# Editing a minibinder against a Streptomyces GyrI-like domain-containing protein

Target sequence: MEYRTVRERSAIGIREVVDRQDVASWWQGALGELCGFVAARGLRCTGPIGGLFASELLQDERGEALVFVPVDGDARPVGRIDPVVVPGAELAVAIHRGPLQTIDLTYGDLCVYAARHEIGVDGPLREFYLRGPLDVTDEHDWVTEVGWPIFRSNG

Starting binder: MKARELVKRFVKKVEKMVEKNEDVDIDEIIKELRELESEINDDDDDEVSATFDRNDNGRLILFLFLRQKNSYGFPAFPYSIKISR

Predicted complex (target, then binder):
């Protein structure tokens, strides 16, 4: 477990309210659409592609999800792809290696850590695809940083 | 889904036990947990499991993990419940 401060970032992304049962299918489609757009337009990414997932998806079976690519400058909206601002946060982070089918175990480790140390706060859960679809085709080579929102004081 | 509703009902029941009490009956929580596990784990698609652990202040926490095989790694997130001591 490590702590990470992430800054607010300008990005493009796809943001929708989705049913939990559809999130995996939605994610694959949205990510593919976003990656295709980046490639077709030759956009310069200023950081890893990522995801934000509202806690309502955990609790209420329906909530907001966002897939985003940090970019410099404005891109004109196309279909579901819009300019977005990804908010800053303090995170407890862990690395998930390989396919995302077991990413729930990595979230579990973060949940236990945040609860044990009484640092967890409300906020979206985060994924940063450090080595992902824009970098490698084989899911077994994927590296994902998973972030749990926390409170951190310097005291 | 039915498994998530069962887990939510269990969580609310435990939270009410904790709210009402000086000393929570851990054996009753374990009994309720076994019933929940029996109802959910009969289904090949869903699995619930649990762990008790203490936080930095020595308070007991119940962690529940619901895994749903048809969800492709998202969104089977764990639950945590502070058990008053």
């Amino acid at each position: 477990m490590e702590y990470r401060t992430v800054r607010e970032r300008s990005a493009i992304g796809i943001r929708e309210v989705v049913d939990r049962q559809d999130v995996a299918s939605w994610w694959q489609g949205a990510l593919g659409e976003l990656c295709g757009f980046v490639a077709a337009r030759g956009l310069r990414c200023t950081g890893p592609i990522g995801g934000l997932f509202a806690s309502e998806l955990l609790q209420d079976e329906r909530g907001e999800a966002l897939v985003f690519v940090p970019v410099d400058g404005d891109a004109r909206p196309v279909g579901r792809i819009d300019p977005v601002v990804v908010p800053g946060a303090e995170l407890a982070v862990a690395i998930h290696r390989g396919p995302l089918q077991t990413i729930d175990l990595t979230y579990g480790d973060l949940c236990v850590y945040a609860a044990r140390h009484e640092i967890g706060v409300d906020g979206p859960l985060r994924e940063f695809y450090l080595r992902g679809p824009l970098d490698v085709t084989d899911e077994h080579d994927w590296v994902t940083e998973v972030g749990w929102p926390i409170f951190r004081s310097n005291g | 889904m039915k498994a998530r509703e069962l887990v939510k009902r269990f969580v609310k029941k435990v939270e009410k036990m904790v709210e009402k009490n000086e000393d929570v009956d851990i054996d009753e929580i374990i009994k309720e947990l076994r019933e929940l596990e029996s109802e959910i784990n009969d289904d090949d698609d869903d699995e619930v499991s649990a762990t008790f652990d203490r936080n930095d202040n020595g308070r007991l926490i119940l962690f529940l993990f619901l895994r749903q095989k048809n969800s492709y790694g998202f969104p089977a997130f764990p639950y945590s419940i502070k058990i008053s001591r």

All structures and outcomes here are computed, with variants judged by interface scores rather than by experiment.

## N57S

What does a shorter polar side chain do at binder loop position 57?

Prediction: Binding is improved. N57 hydrogen-bonds to target E118, and S57 keeps that link while adding one through its backbone, perhaps because serine lets the loop settle closer. This variant becomes the current lead.

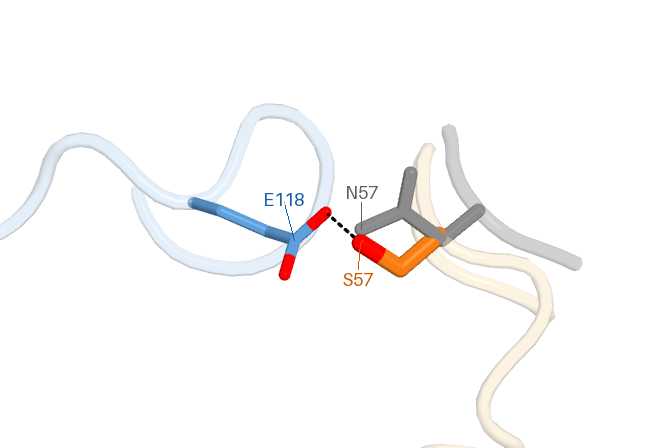
N57S beside target E118, with the old side chain gray, the new one orange and target residues blue. Throughout, dashed lines are the polar contacts of just the one model drawn; the text counts only contacts that most of the models share.

## N55Q and R67L

How do glutamine in the binder's first strand and leucine in its second fare?

Prediction: The pair ranks lower. Q55 hydrogen-bonds to the backbone of target A115 but no longer rests against R116. R67 forms a salt bridge with target D104 and lies against L105, whereas L67 only grazes D104. Either loss could matter.

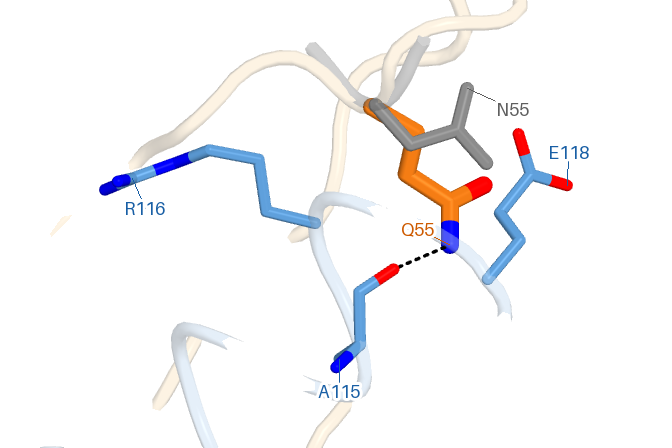
N55Q with target A115, R116 and E118.

## D56Y and F65D

What if a binder loop trades acid for aromatic, and the second strand does the reverse?

Prediction: The complex is strongly destabilized, and no reliable binding pose emerges. In the current lead, D56 hydrogen-bonds to target R116 and H117, while F65 covers target G108 and V112. Placing a charge on that nonpolar patch is plausibly costly, though the tyrosine may contribute.

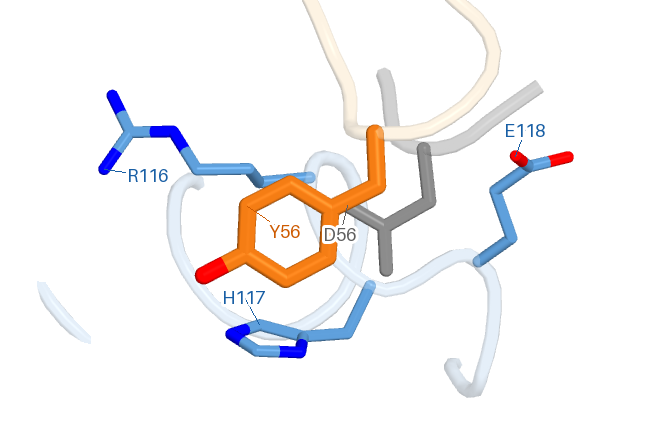
D56Y with target R116, H117 and E118.

## N55H

How does histidine behave at binder position 55?

Prediction: The calculation disfavors it. H55 gains a hydrogen bond to target E118 but gives up packing against R116, and binder S57 loses its backbone bond to E118. The ring may disturb its neighbor's fit.

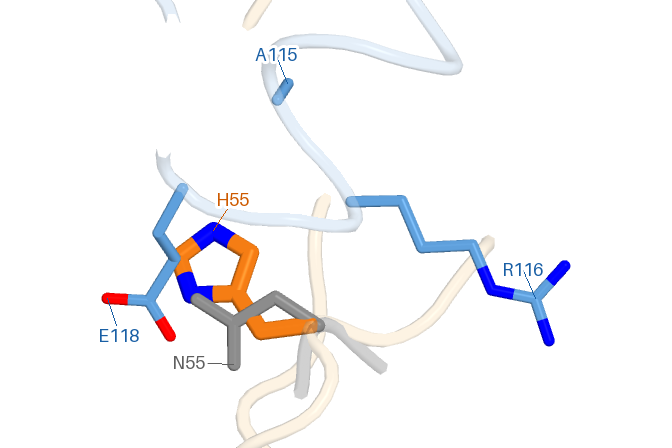
N55H with target A115, R116 and E118.

## E32L, F65H and F74L

What follows from replacing two binder phenylalanines and a glutamate in the second helix?

Prediction: Binding is essentially unchanged. H65 leaves target G108 and V112 for D104 and L105, hydrogen-bonding to D104. In the loop, L74 retains target V23 and F53 but loses L57 and a backbone bond to R20. Position 32 makes no lasting contact either way. Gains and losses may cancel, and the current lead stays.

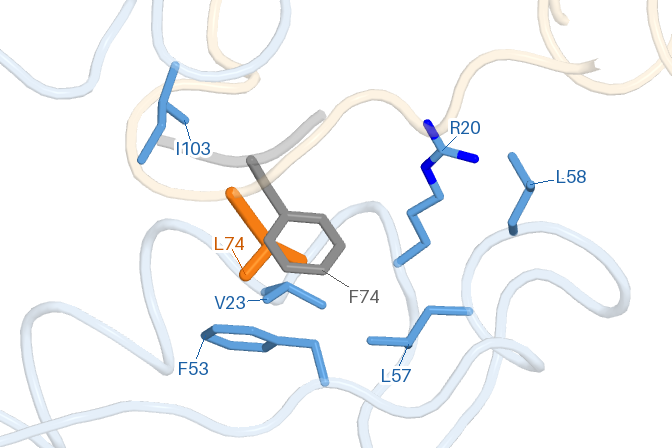
F74L with target R20, V23, F53 and L57.

## R67A

What happens when binder R67 is trimmed to a methyl group?

Prediction: The variant ranks far lower. Alanine reaches neither target D104 nor L105, and binder K8 also loses its salt bridge to target E61. This lone edit suggests that arginine's charge and reach both serve the interface.

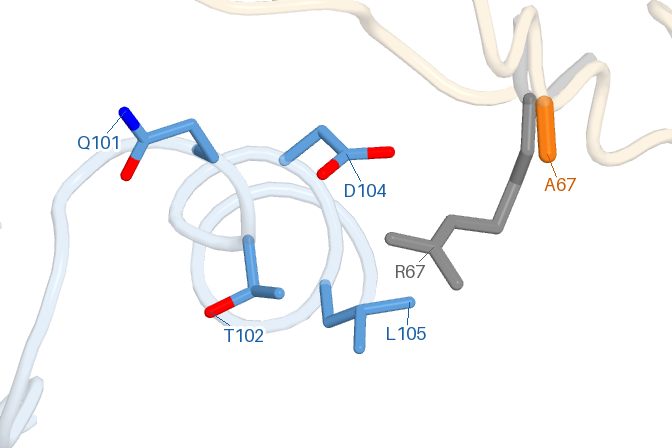
R67A with target D104 and L105.

## R4Q, D56H and P75E

How does the binder respond to edits in its first helix and two loops?

Prediction: Binding is sharply reduced, and the model cannot place the binder with confidence. The edits remove R4's salt bridge to target E61, alter the residue bonded to target H117, and put an acid where P75 nestles against target L58, D104 and Y107. Repulsion from D104 is one possible cause.

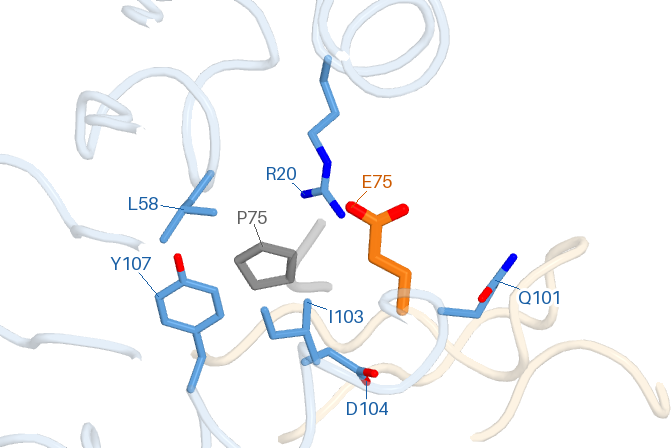
P75E laid onto the earlier design's pose, with target L58, D104 and Y107.

## R67Y, Y72F and S80T

What do new rings at binder positions 67 and 72 do alongside threonine in the third strand?

Prediction: This variant is inferior by the score. Y67 still lies against target D104 and L105 but cannot form the salt bridge, a likely cost. Loop residue 72 shifts from target Q101 to A24, and position 80 only skims target A115, as before.

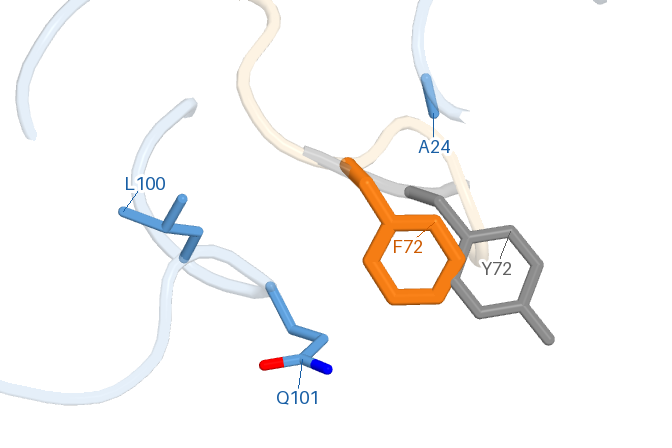
Y72F with target A24, L100 and Q101.

## Y72R

What does a positive charge do at binder loop position 72?

Prediction: The ranking barely moves. Where tyrosine touches target Q101, arginine lies along target A24, W27 and L100 and forms a salt bridge with E127. The new contacts do not explain the flat result, and Y72 stays.

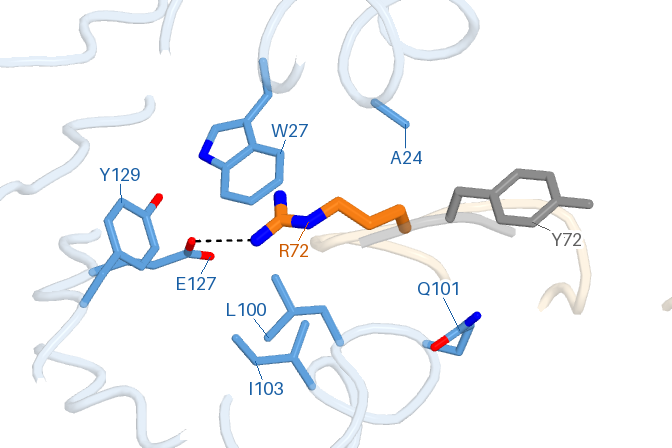
Y72R with target A24, W27, L100, Q101 and E127.

## S57N and F74W

How does restoring binder N57 combine with a larger ring at 74?

Prediction: Binding is reduced. W74 loses target L57 but spreads onto A24, W27 and L58 and hydrogen-bonds to E127. N57 gives up serine's backbone bond to target E118. That reversal undoes an earlier gain, so tryptophan cannot be blamed on this evidence.

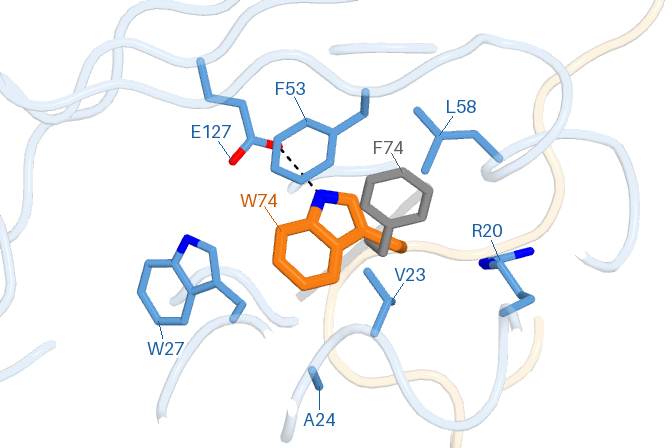
F74W with target V23, A24, W27, F53, L58 and E127.

## R4L, R67E and F77Y

What comes of replacing two binder arginines and adding a hydroxyl in the third strand?

Prediction: The combination is disfavored. L4 touches target E61 without the former salt bridge, and E67 sets a negative charge beside target D104. Y77 contacts target L58 and Q59 just as phenylalanine does, so the charge changes are the likelier cause.

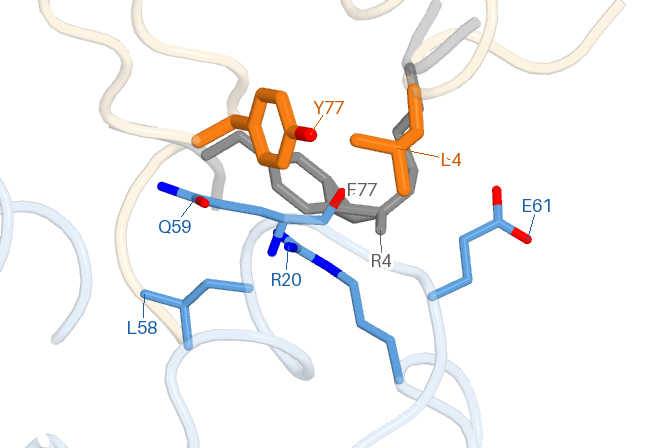
F77Y and R4L with target R20, L58, Q59 and E61.

## N55T, P78N and Y79K

How do threonine in the binder's first strand and two polar residues in its third fare?

Prediction: Together they greatly stabilize the complex. T55 keeps its packing on target R116 and E118 and adds a hydrogen bond to E118. N78 still touches target C111, pairs backbone to backbone with L58 and bonds to the backbone of Y107. Unlike proline, it has a backbone NH to donate, which may help.

K79 hydrogen-bonds to target Q59, where tyrosine had no stable contact. Elsewhere, binder R4 and K8 engage target D60, while binder F65 slips off G108 and V112. No edit can be credited alone, and all three enter the current lead.

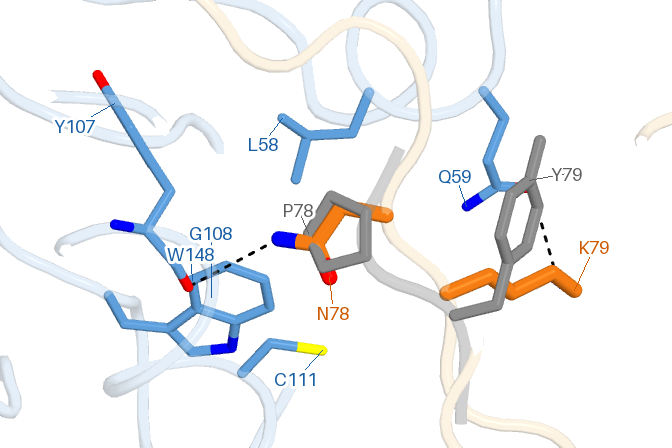
P78N and Y79K with target L58, Q59, Y107 and C111.

## D56E and N70G

What do a longer acid and a glycine do in the binder's loops?

Prediction: The calculation favors the pair. E56 preserves aspartate's contacts with target R116 and H117, and G70 just brushes target Q101, where asparagine made no lasting contact. Binder F65 moves from target D104 and L105 onto G108, C111 and V112, so the gain may be indirect. Both edits are carried forward.

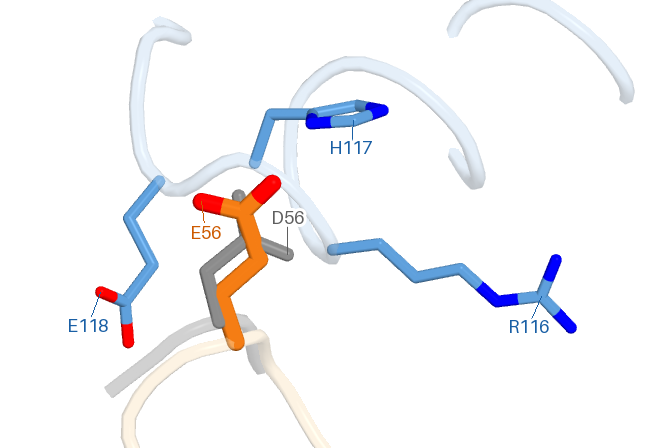
D56E with target R116, H117 and E118.

## R4H, K12E and F77Y

What happens with less positive charge on the binder's first helix and tyrosine at 77?

Prediction: The variant ranks much lower. H4 touches target D60 and E61 but lacks arginine's salt bridge to D60, and binder K8 loses its backbone bond and packing there. Position 12 stays clear of the target and 77 still touches Q59, which points toward the histidine.

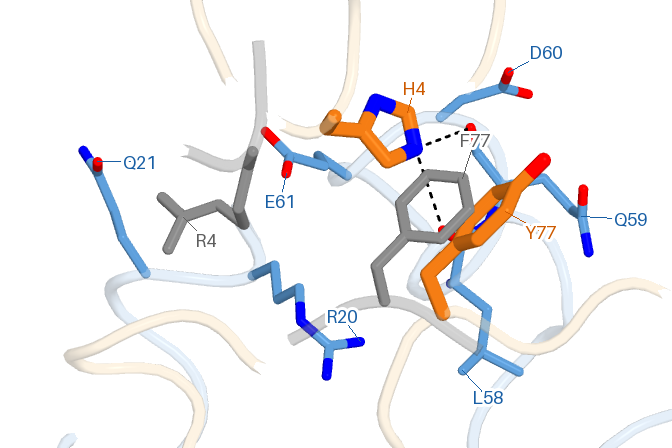
R4H and F77Y with target Q21, Q59, D60 and E61.

## R4H and F63I

How does binder H4 pair with isoleucine in the second strand?

Prediction: Binding is greatly reduced. H4 bonds to the backbone of target L58, but the salt bridges from binder R4 to D60 and binder K8 to E61 disappear. F63 spans target C111, V112 and A115, whereas I63 reaches only V112.

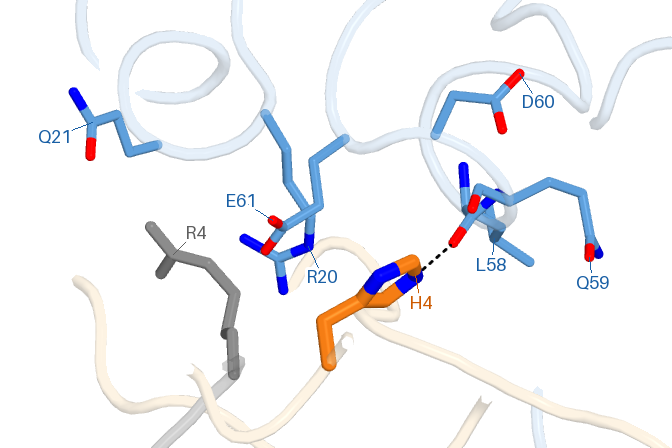
R4H with target L58, Q59, D60 and E61.

## R4H and F63L

And how does binder H4 pair with leucine at 63?

Prediction: This variant is also far inferior by the score. L63 likewise contacts only target V112, and the same salt bridges vanish. The aromatic ring probably covers this helix better, but R4H accompanies both replacements and could account for the drop.

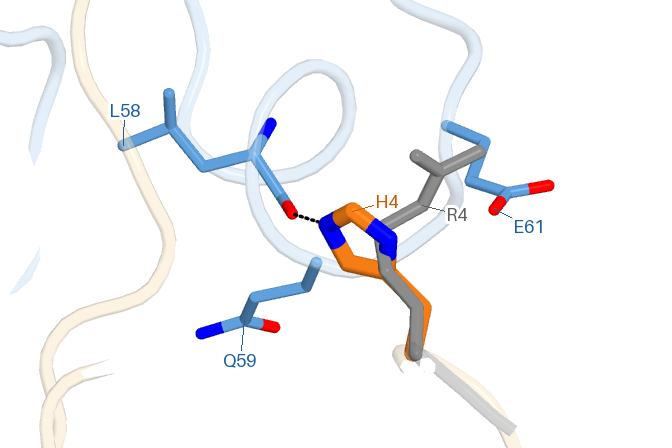
R4H with target L58, Q59 and E61, the old binder laid onto the new pose.

## M1S, D53E and F65H

What follows from serine at the binder's N-terminus plus edits in its first two strands?

Prediction: The complex is markedly destabilized. E53 touches target V112 and R116 but loses aspartate's salt bridge to R116. H65 again leaves the nonpolar patch for target D104. S1 grazes target E61, and binder R4 loses its bridge to D60. F65H was tolerated in an earlier combination, so it may not be the cause.

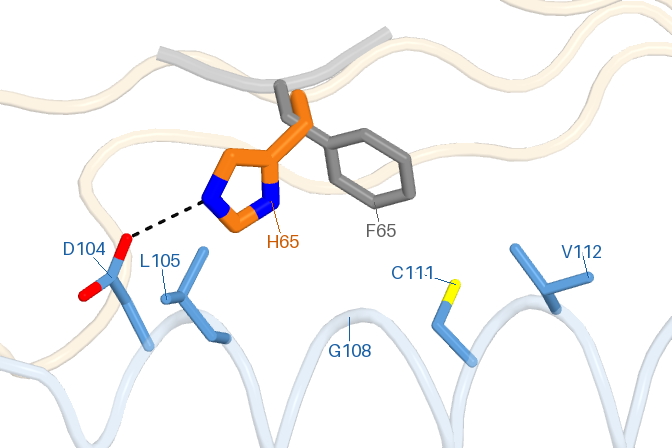
F65H with target D104, G108, C111 and V112.

## M1S and S38R

What does the same serine do alongside arginine in the binder's second helix?

Prediction: The pair is strongly disfavored. Position 38 has no lasting target contact before or after. S1, unlike methionine, bonds through its backbone to target E61, while binder R4 switches from D60 to E61 and binder K8 loses its backbone bond to D60. Both M1S variants loosen the hold on D60, which may explain their ranking.

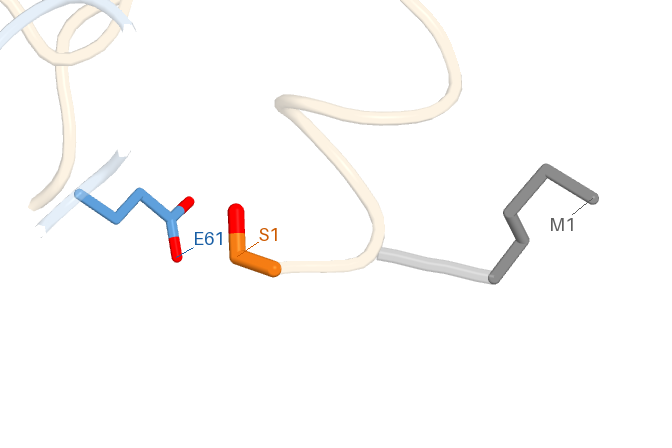
M1S with target E61, the old binder laid onto the new pose.

## The final design

The best design carries N55T, D56E, N57S, N70G, P78N and Y79K. It ranks far above the start, with a confidently predicted interface.

Final binder: MKARELVKRFVKKVEKMVEKNEDVDIDEIIKELRELESEINDDDDDEVSATFDRTESGRLILFLFLRQKGSYGFPAFNKSIKISR

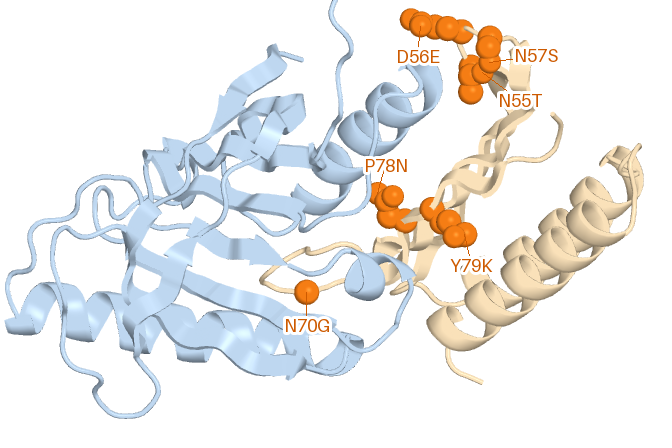
The final complex, with the target pale blue, the binder pale orange and side chains that differ from the start as orange spheres.

## What this target wants

The predictions favor positive binder side chains facing the target's acids: R67 at D104, and R4 and K8 at D60 and E61. R67 has the clearest support from an edit made alone. Around target R116, H117 and E118, they favor acids at binder 53 and 56 and small hydroxyl-bearing residues at 55 and 57.

Binder F63 and F65 cover the target helix around C111 and V112, while F74 and P75 sit against target L58 and Y107. Polar N78 and K79, favored together with T55, hydrogen-bond to target L58 and Q59. Positions 65, 72 and 74 show some tolerance.

The calculations argue against removing the positive charge at binder 4 or 67, histidine at 55, and edits that pull the first helix off target D60. Acids at 65 or 75 and aliphatic residues at 63 are suspect, though seen only in combinations. Extra contacts alone do not guarantee better predicted binding.